User: How does a small helical protein grip a surface where leucine and aromatic side chains lie among lysines, arginines and acids? It has to cover the greasy parts while leaving the charges with water or a partner. The target is a nucleotidyl transferase domain-containing protein from the Parcubacteria group.

Target sequence: MIKKIVIFAGGRGTRMKDLSLDKPKHLIEVGGKPFLHHLLKNVSNAGFREIIMVTGYLSLKMEEFIRRYKKEFPFFSAVNQFELFGEEKYGTLMPLLAVKDIVKDEQFAAVMGDNLYSLDDLRNFQTLGDSYCYVGGYRVADPAKYGTIVAGEDNLLIRIDERNPNPVSNRINSGMYKFTPEIYEAAEKVGLSPRGEYEITDALSLLAKRQKVKVTDLKNFWLDFGKPEDVGKMTLFLKRNSLGK

Starting 65-residue minibinder: MSKDARVLKEFQGMNLKELEAKADELGKLIDRLKEEGGDPEDIKDAYDQLPQASNVYGKKLAEEQ

Folding the sequences together gives this model.
Amino acid sequence: MIKKIVIFAGGRGTRMKDLSLDKPKHLIEVGGKPFLHHLLKNVSNAGFREIIMVTGYLSLKMEEFIRRYKKEFPFFSAVNQFELFGEEKYGTLMPLLAVKDIVKDEQFAAVMGDNLYSLDDLRNFQTLGDSYCYVGGYRVADPAKYGTIVAGEDNLLIRIDERNPNPVSNRINSGMYKFTPEIYEAAEKVGLSPRGEYEITDALSLLAKRQKVKVTDLKNFWLDFGKPEDVGKMTLFLKRNSLGK
Amino acid sequence: MSKDARVLKEFQGMNLKELEAKADELGKLIDRLKEEGGDPEDIKDAYDQLPQASNVYGKKLAEEQ
């Protein structure tokens, strides 16, 4: 049973525009609570015994949030990727590297701090105790804006195609992962992507060439929270999904 | 046209009030199916539609503001 989960919450949220000028996007209120509170509620209820948040942008606001909710989420801790690596290197690989010395040789789950996941899908990832890394897949109607998953036999990952205008599947990377320590060897070989970032998906694609990554689909909901219109989306979803843990 | 494309097109044709009503309908359906031990595939279908309705709602609300 996987006991540790890492939440990647260090990004700037520039697409949130005026909503994130003085707070990280993860703390924008929806349904009467900061967005991150809703994510943490499900993560905590899934039974993870250590919740590591990787912070960066506006980390003091994130630290205030952590202190405010420490009693409700007692297994909650943080690490600041900007303190470890500065701000010059950017991308989803950086928060992964930030936890290397904390998680060491353990397997762990990881999620994007700007996405909402169901309780049951989080619990399912706790059961992935084999030697593979995992990517959580999710089917969407318009996959071109996301990383699209290409899988082969036995759910082995072949690659993830970032923002392909002609995607070969409607199965996208949901940002839910399970990692083994082997991911760090692949991470050492990752350079900048075409959009100028160090990307976890490039590390996963490298490891997939060694048949060490599998795909498992989320069986419940997935929603991202990255643009101003997502406030209305998330508010409506949370109001109507009060029983859909 | 796939089922997902048909569902998306249906929701795109709805106004804000209709989308709110649709989301309420789907939420009640999910609750009922879970309480009655409904077919997991029916529950999954409703869970796939509710985020789609919510996404269309959020886009339309932003366009009207």

Model: All structures and outcomes here are computed predictions rather than measurements. The binder starts out leaning mainly on helix 3, whose Tyr47, Leu50, Pro51 and Tyr57 cover the target's Phe221, Leu223, Leu236 and Phe237. Each variant is compared with the parent, the best design up to that point.

User: What does A23S/D24A do?

Model: It ranks lower. In the parent's helix 2, Ala23 rests on the target's Leu236 and Asp24 forms a salt bridge with its Arg240. The variant has no reliable pose, and either the added polarity or the missing charge could be responsible.

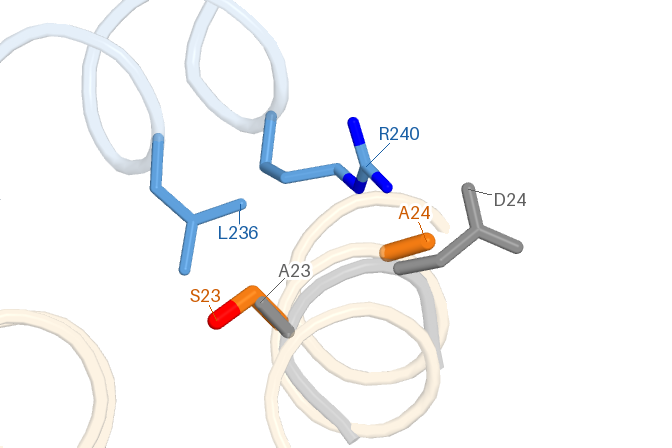
A23S/D24A overlaid on the parent's pose near Leu236 and Arg240, with old side chains gray, new ones orange and target residues blue. In every panel, a dashed line is a polar contact in that particular model; the discussion ignores those that don't recur across predictions.

User: And Y47E/S54M?

Model: This scores below the parent, with no dependable placement. Tyr47 normally lies against the target's Asn220 and Phe221, and Ser54 against its Lys233. Glutamate may replace ring packing poorly, or methionine may need too much room.

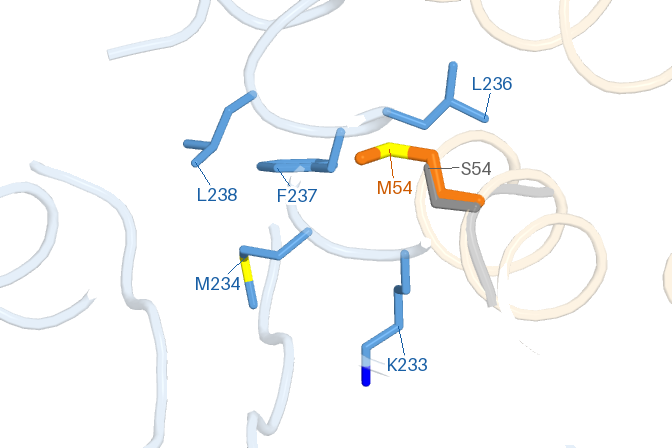
S54M overlaid on the parent's pose near target Lys233 and Phe237.

User: What about G58K alone?

Model: The modelled interaction gets weaker. Gly58 grazes Glu229, Gly232 and Lys233 on a target helix. The variant's pose is uncertain, but the helices probably approach too closely here to admit lysine.

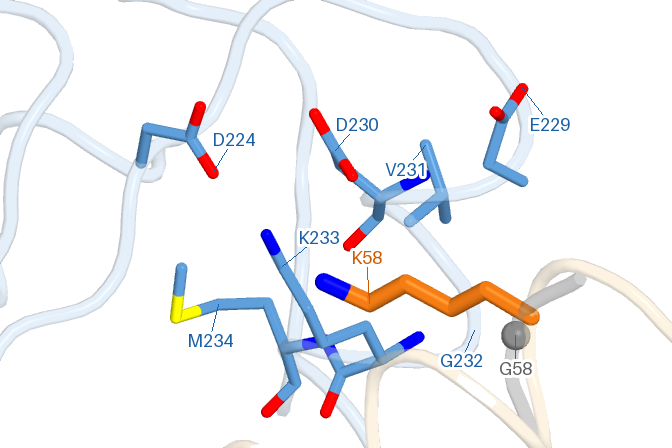
G58K overlaid on the parent's pose beside target Glu229, Gly232 and Lys233.

User: How does Y47F/L50V fare?

Model: It ranks worse and cannot be placed confidently. Binder position 47 loses its hydroxyl, while Leu50, which covers the target's Phe237, becomes shorter and less suited to a helix. Either change could matter.

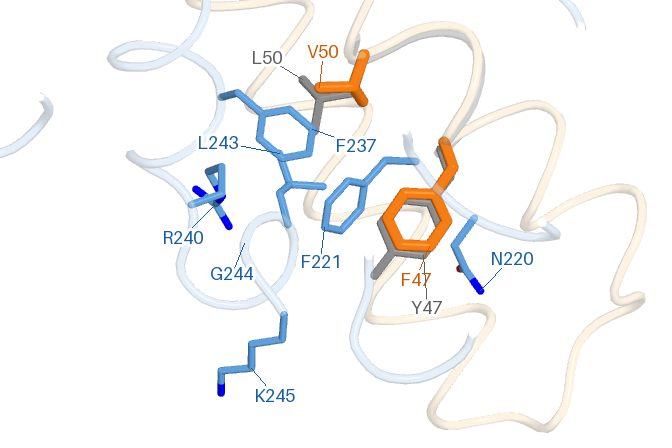
Y47F/L50V with target Asn220, Phe221 and Phe237.

User: What happens with N55A/L61S?

Model: The variant ranks higher and becomes the parent. Ala55 keeps asparagine's contact with the target's Lys233, while Ser61 gives up leucine's faint touch on its Gly232. Elsewhere, binder Asp31 gains a hydrogen bond to Ser242, and binder Ser54 reaches Phe237. Alanine may steady helix 3, though the two mutations cannot be separated.

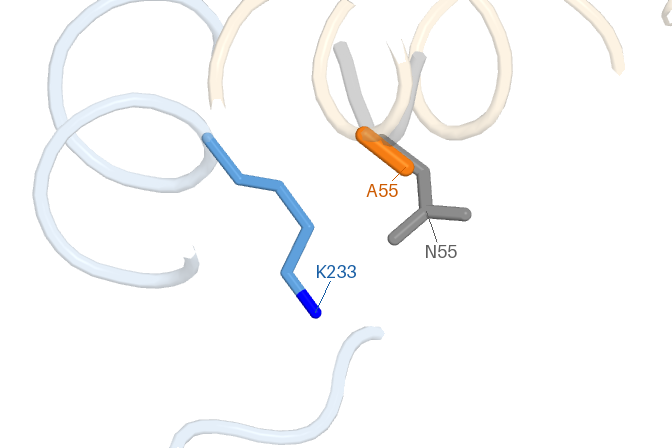
N55A beside target Lys233.

User: And Y47L/D48G?

Model: It scores far below the new parent, without a trustworthy pose. The binder loses the ring that meets the target's Asn220 and Phe221. Asp48 only brushes target Tyr138, but glycine there could loosen the helix.

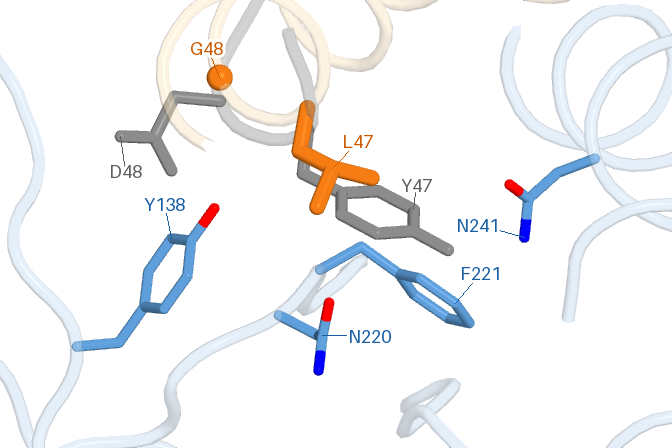
Y47L/D48G with target Tyr138, Asn220 and Phe221.

User: What comes of Y57F/A62K?

Model: Predicted binding is much weaker, and the placement is unresolved. In the parent, Tyr57 contacts the target's Leu236 and Ala62 its Glu229. Keeping the ring and putting lysine near an acid looks reasonable, so these contacts do not explain the drop.

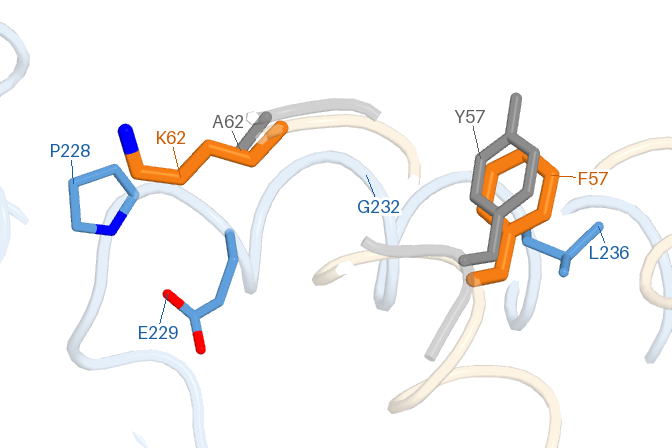
Y57F/A62K with target Glu229 and Leu236.

User: How about A23F/S54Y?

Model: That pair ranks far lower. The parent's Ala23 fits against target Leu236 and Arg240, and its Ser54 against Lys233 and Phe237. No convincing pose emerges, plausibly because aromatic rings overfill these close contacts.

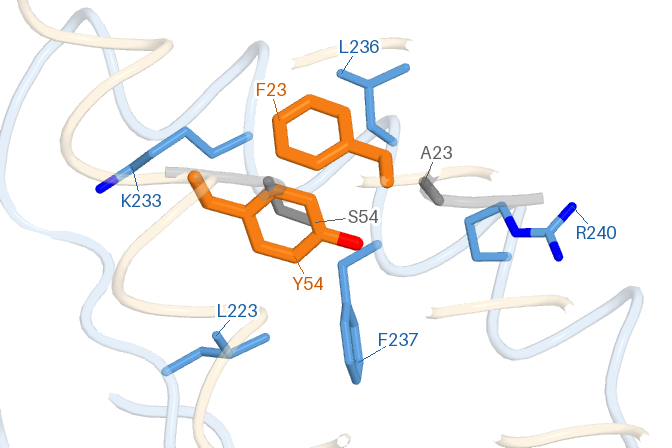
A23F/S54Y with target Lys233, Leu236, Phe237 and Arg240.

User: And S54M/G58F?

Model: The modelled interaction gets much weaker, with no settled arrangement. Binder Ser54 and Gly58 sit a turn apart, both facing the target helix around Lys233. Enlarging them may hold the helices apart.

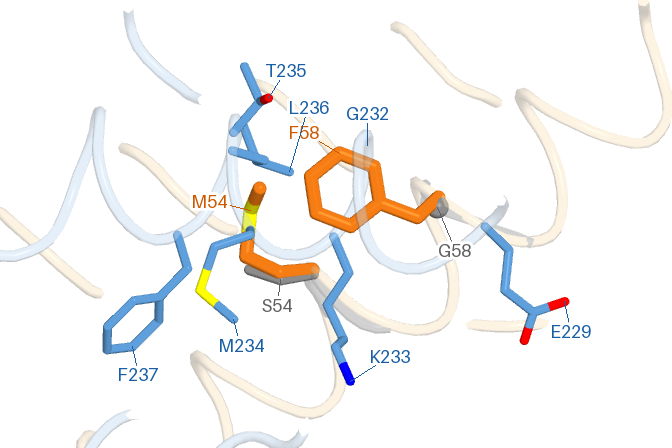
S54M/G58F overlaid on the parent's pose near target Gly232, Lys233 and Phe237.

User: What does S54F/A55Y give?

Model: It ranks far worse. Both small parent residues nestle against the target's Lys233, where neighboring rings would probably be crowded, although the variant's own pose is too uncertain to show this.

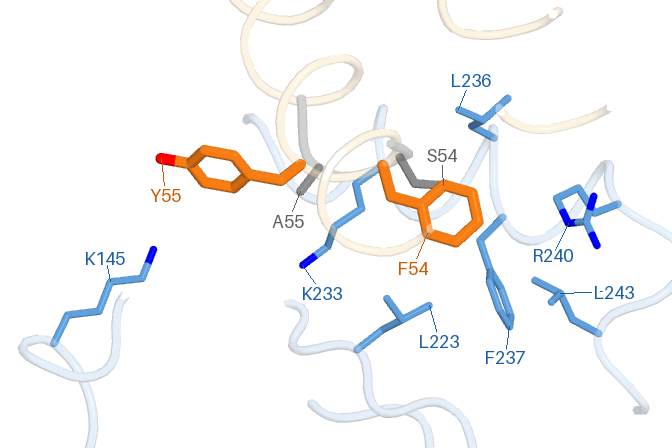
S54F/A55Y with target Leu223, Lys233 and Phe237.

User: What about G58I/A62P?

Model: This is predicted to bind much more weakly and lacks a reliable pose. Gly58 and Ala62 both face the target's Glu229. Isoleucine adds branched bulk, and proline removes a backbone hydrogen-bond donor, so either might disturb this end of helix 3.

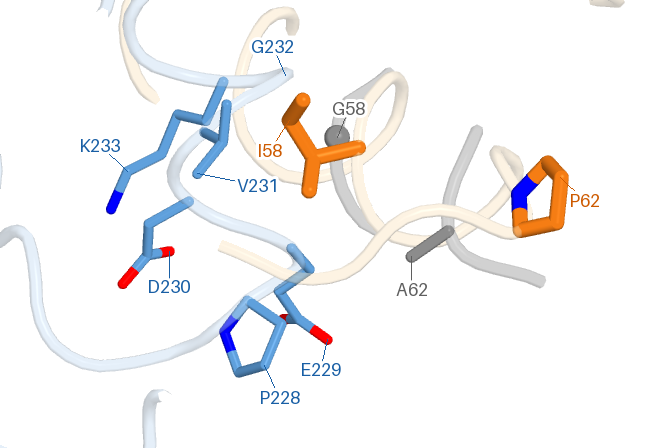
G58I/A62P overlaid on the parent's pose near target Glu229 and Gly232.

User: And K28Y/Y47H?

Model: It scores far below the parent, with its position on the target undetermined. Lys28 in helix 2 has no persistent target contact, so suspicion falls on the smaller, more polar histidine replacing tyrosine against target Asn220 and Phe221. The pair cannot prove that.

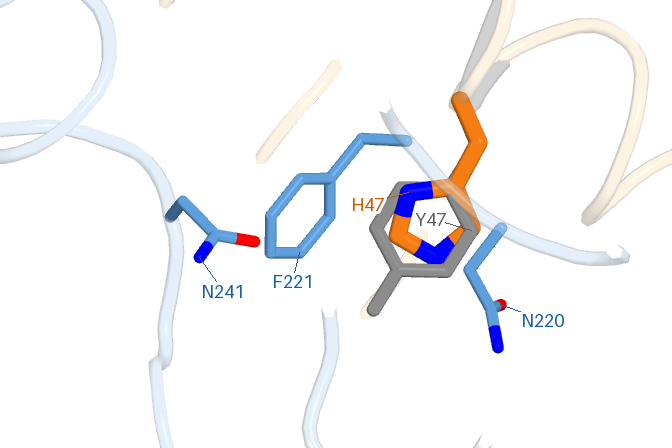
Y47H overlaid on the parent's pose near target Asn220, Phe221 and Asn241.

User: How does K59Y compare?

Model: It ranks about the same, so the parent stays. Lys59 lies against the target's Glu229, whereas tyrosine only skims it. A positive charge seems dispensable here.

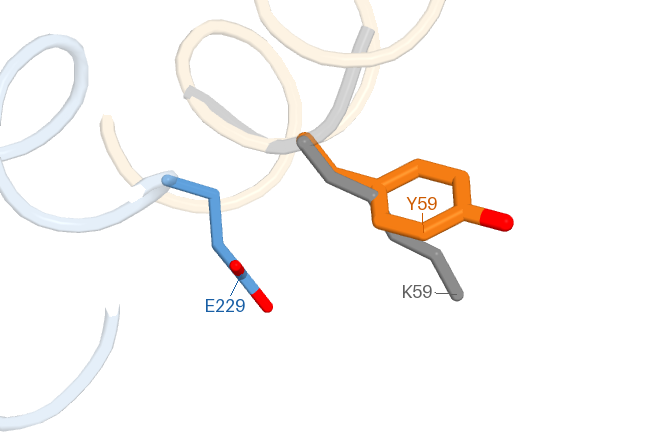
K59Y beside target Glu229.

User: What does A5Q do?

Model: It scores above the parent and is carried forward. Ala5 in helix 1 makes no lasting contact, while the longer glutamine just reaches Ala141 in a target loop. That may extend the interface, though so light a touch is only a partial explanation.

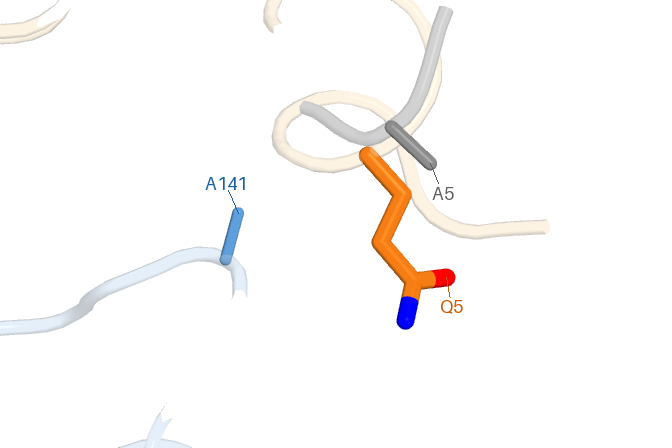
A5Q beside target Ala141.

User: And D31K/D48I?

Model: The modelled interaction gets much stronger, making this the parent. Asp31 has no steady contact in the preceding model, but Lys31 lies along the target's Ser242 and Leu243. Ile48 packs against target Tyr138 and Arg139, where aspartate merely grazed the ring, and a nonpolar side chain plausibly suits that surface better.

The binder also gains a salt bridge from Lys34 to Asp120, a backbone hydrogen bond from Gly27 to Ser242, and firmer packing of Gln5 on Ala141. Neither mutation can take sole credit.

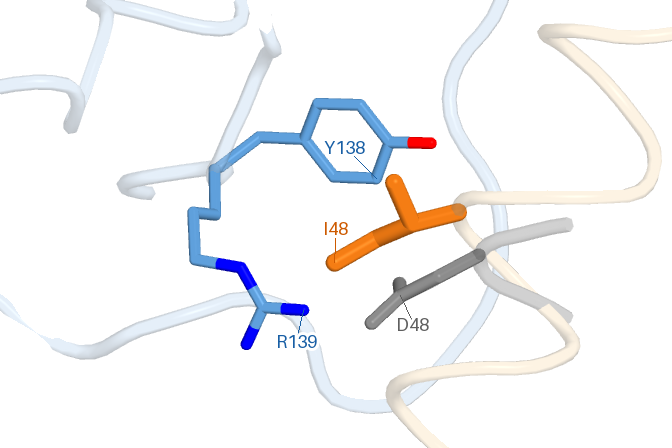
D48I with target Tyr138 and Arg139.

User: What happens with K31L?

Model: It ranks far lower. Lysine's packing against target Ser242 and Leu243 dwindles to a slight touch on Leu243, and binder Lys34 loses a hydrogen bond to Asn220. Since neither aspartate nor leucine holds this loop consistently, lysine's reach, its charge or both probably matter.

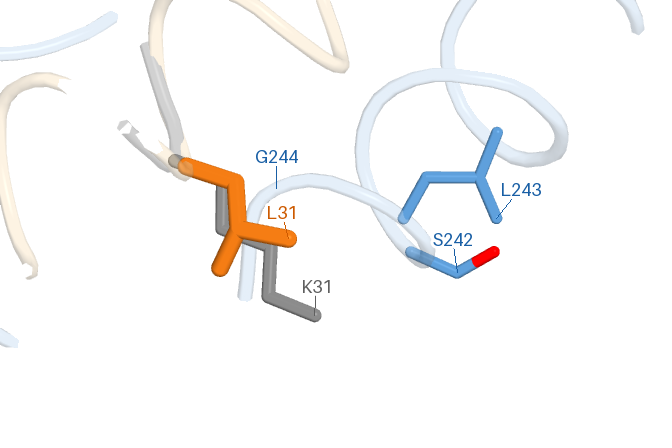
K31L with target Ser242, Leu243 and Gly244.

User: How about Q5G/K59N?

Model: This variant is predicted to bind more weakly. Gln5 in the current parent hydrogen-bonds to the backbone of target Ala141, which glycine hardly touches, and Asn59 retains little contact with target Glu229. The binder's Gly27, Lys31 and Leu50 also lose contacts with Ser242, Leu243 and Arg240, respectively. The earlier single mutations point toward Q5G, without excluding K59N.

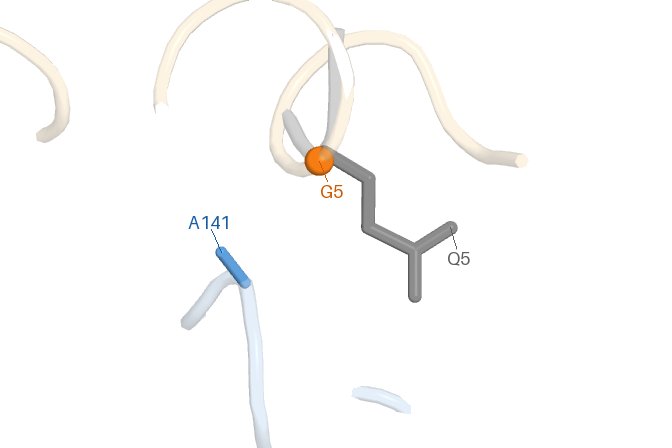
Q5G beside target Ala141.

User: And Y47W/S54A?

Model: It ranks worse. Trp47 keeps tyrosine's contacts, adds a hydrogen bond to target Asn220 and reaches Phe237 and Asn241. However, Ala54 holds target Lys233 but loses Phe237, and the binder's Gly27, Lys34 and Leu50 lose contacts with Ser242, Leu243 and Arg240, respectively. Local gains apparently fail to offset a poorer fit elsewhere.

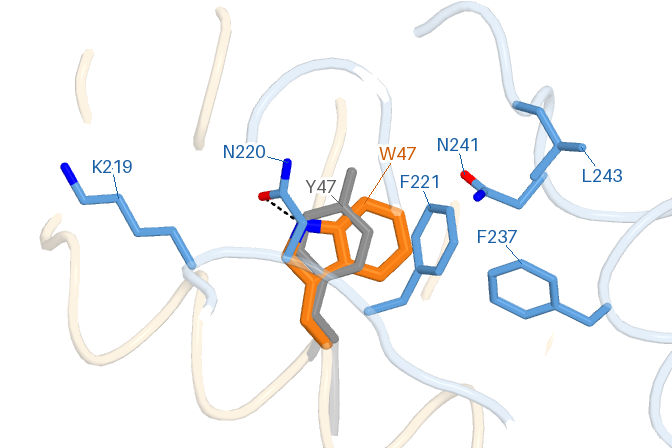
Y47W with target Asn220, Phe221, Phe237 and Asn241.

User: Which design ranks highest overall?

Model: The one carrying A5Q/D31K/D48I/N55A/L61S, which ranks far above the start and has a confidently predicted interface.

Its sequence: MSKDQRVLKEFQGMNLKELEAKADELGKLIKRLKEEGGDPEDIKDAYIQLPQASAVYGKKSAEEQ

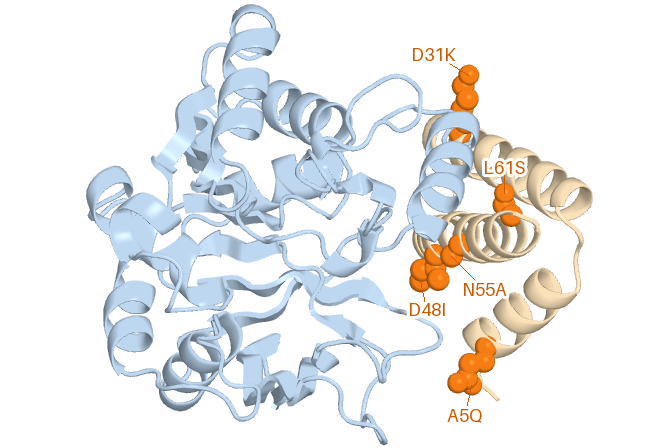
The whole final complex, with the target pale blue, the binder pale orange and side chains that differ from the start as orange spheres.

User: So what does this target want from a binder?

Model: The predictions favor a nonpolar core on helix 3: Tyr47 against the target's Asn220 and Phe221, Ile48 against Tyr138 and Arg139, Leu50 and Pro51 around Phe237, and Tyr57 on Leu236. They favor small residues at binder positions 23, 54, 55, 58 and 62, along the target helix, although only position 58 is tested alone.

Around that core, they favor long polar side chains that reach target loops, with Gln5 at Ala141 and Lys31 at Ser242 and Leu243. Charges pair up too: binder Asp4 and Asp45 with Arg139, Asp24 with Arg240, Lys34 with Asp120, and Lys44 with Asp217.

The changes to avoid appear to be bulk facing the target helix, leucine at binder position 31, and new glycines or prolines in the helices. Every replacement of Tyr47 also ranks lower, always alongside another mutation, so keeping tyrosine is the cautious reading of the predictions.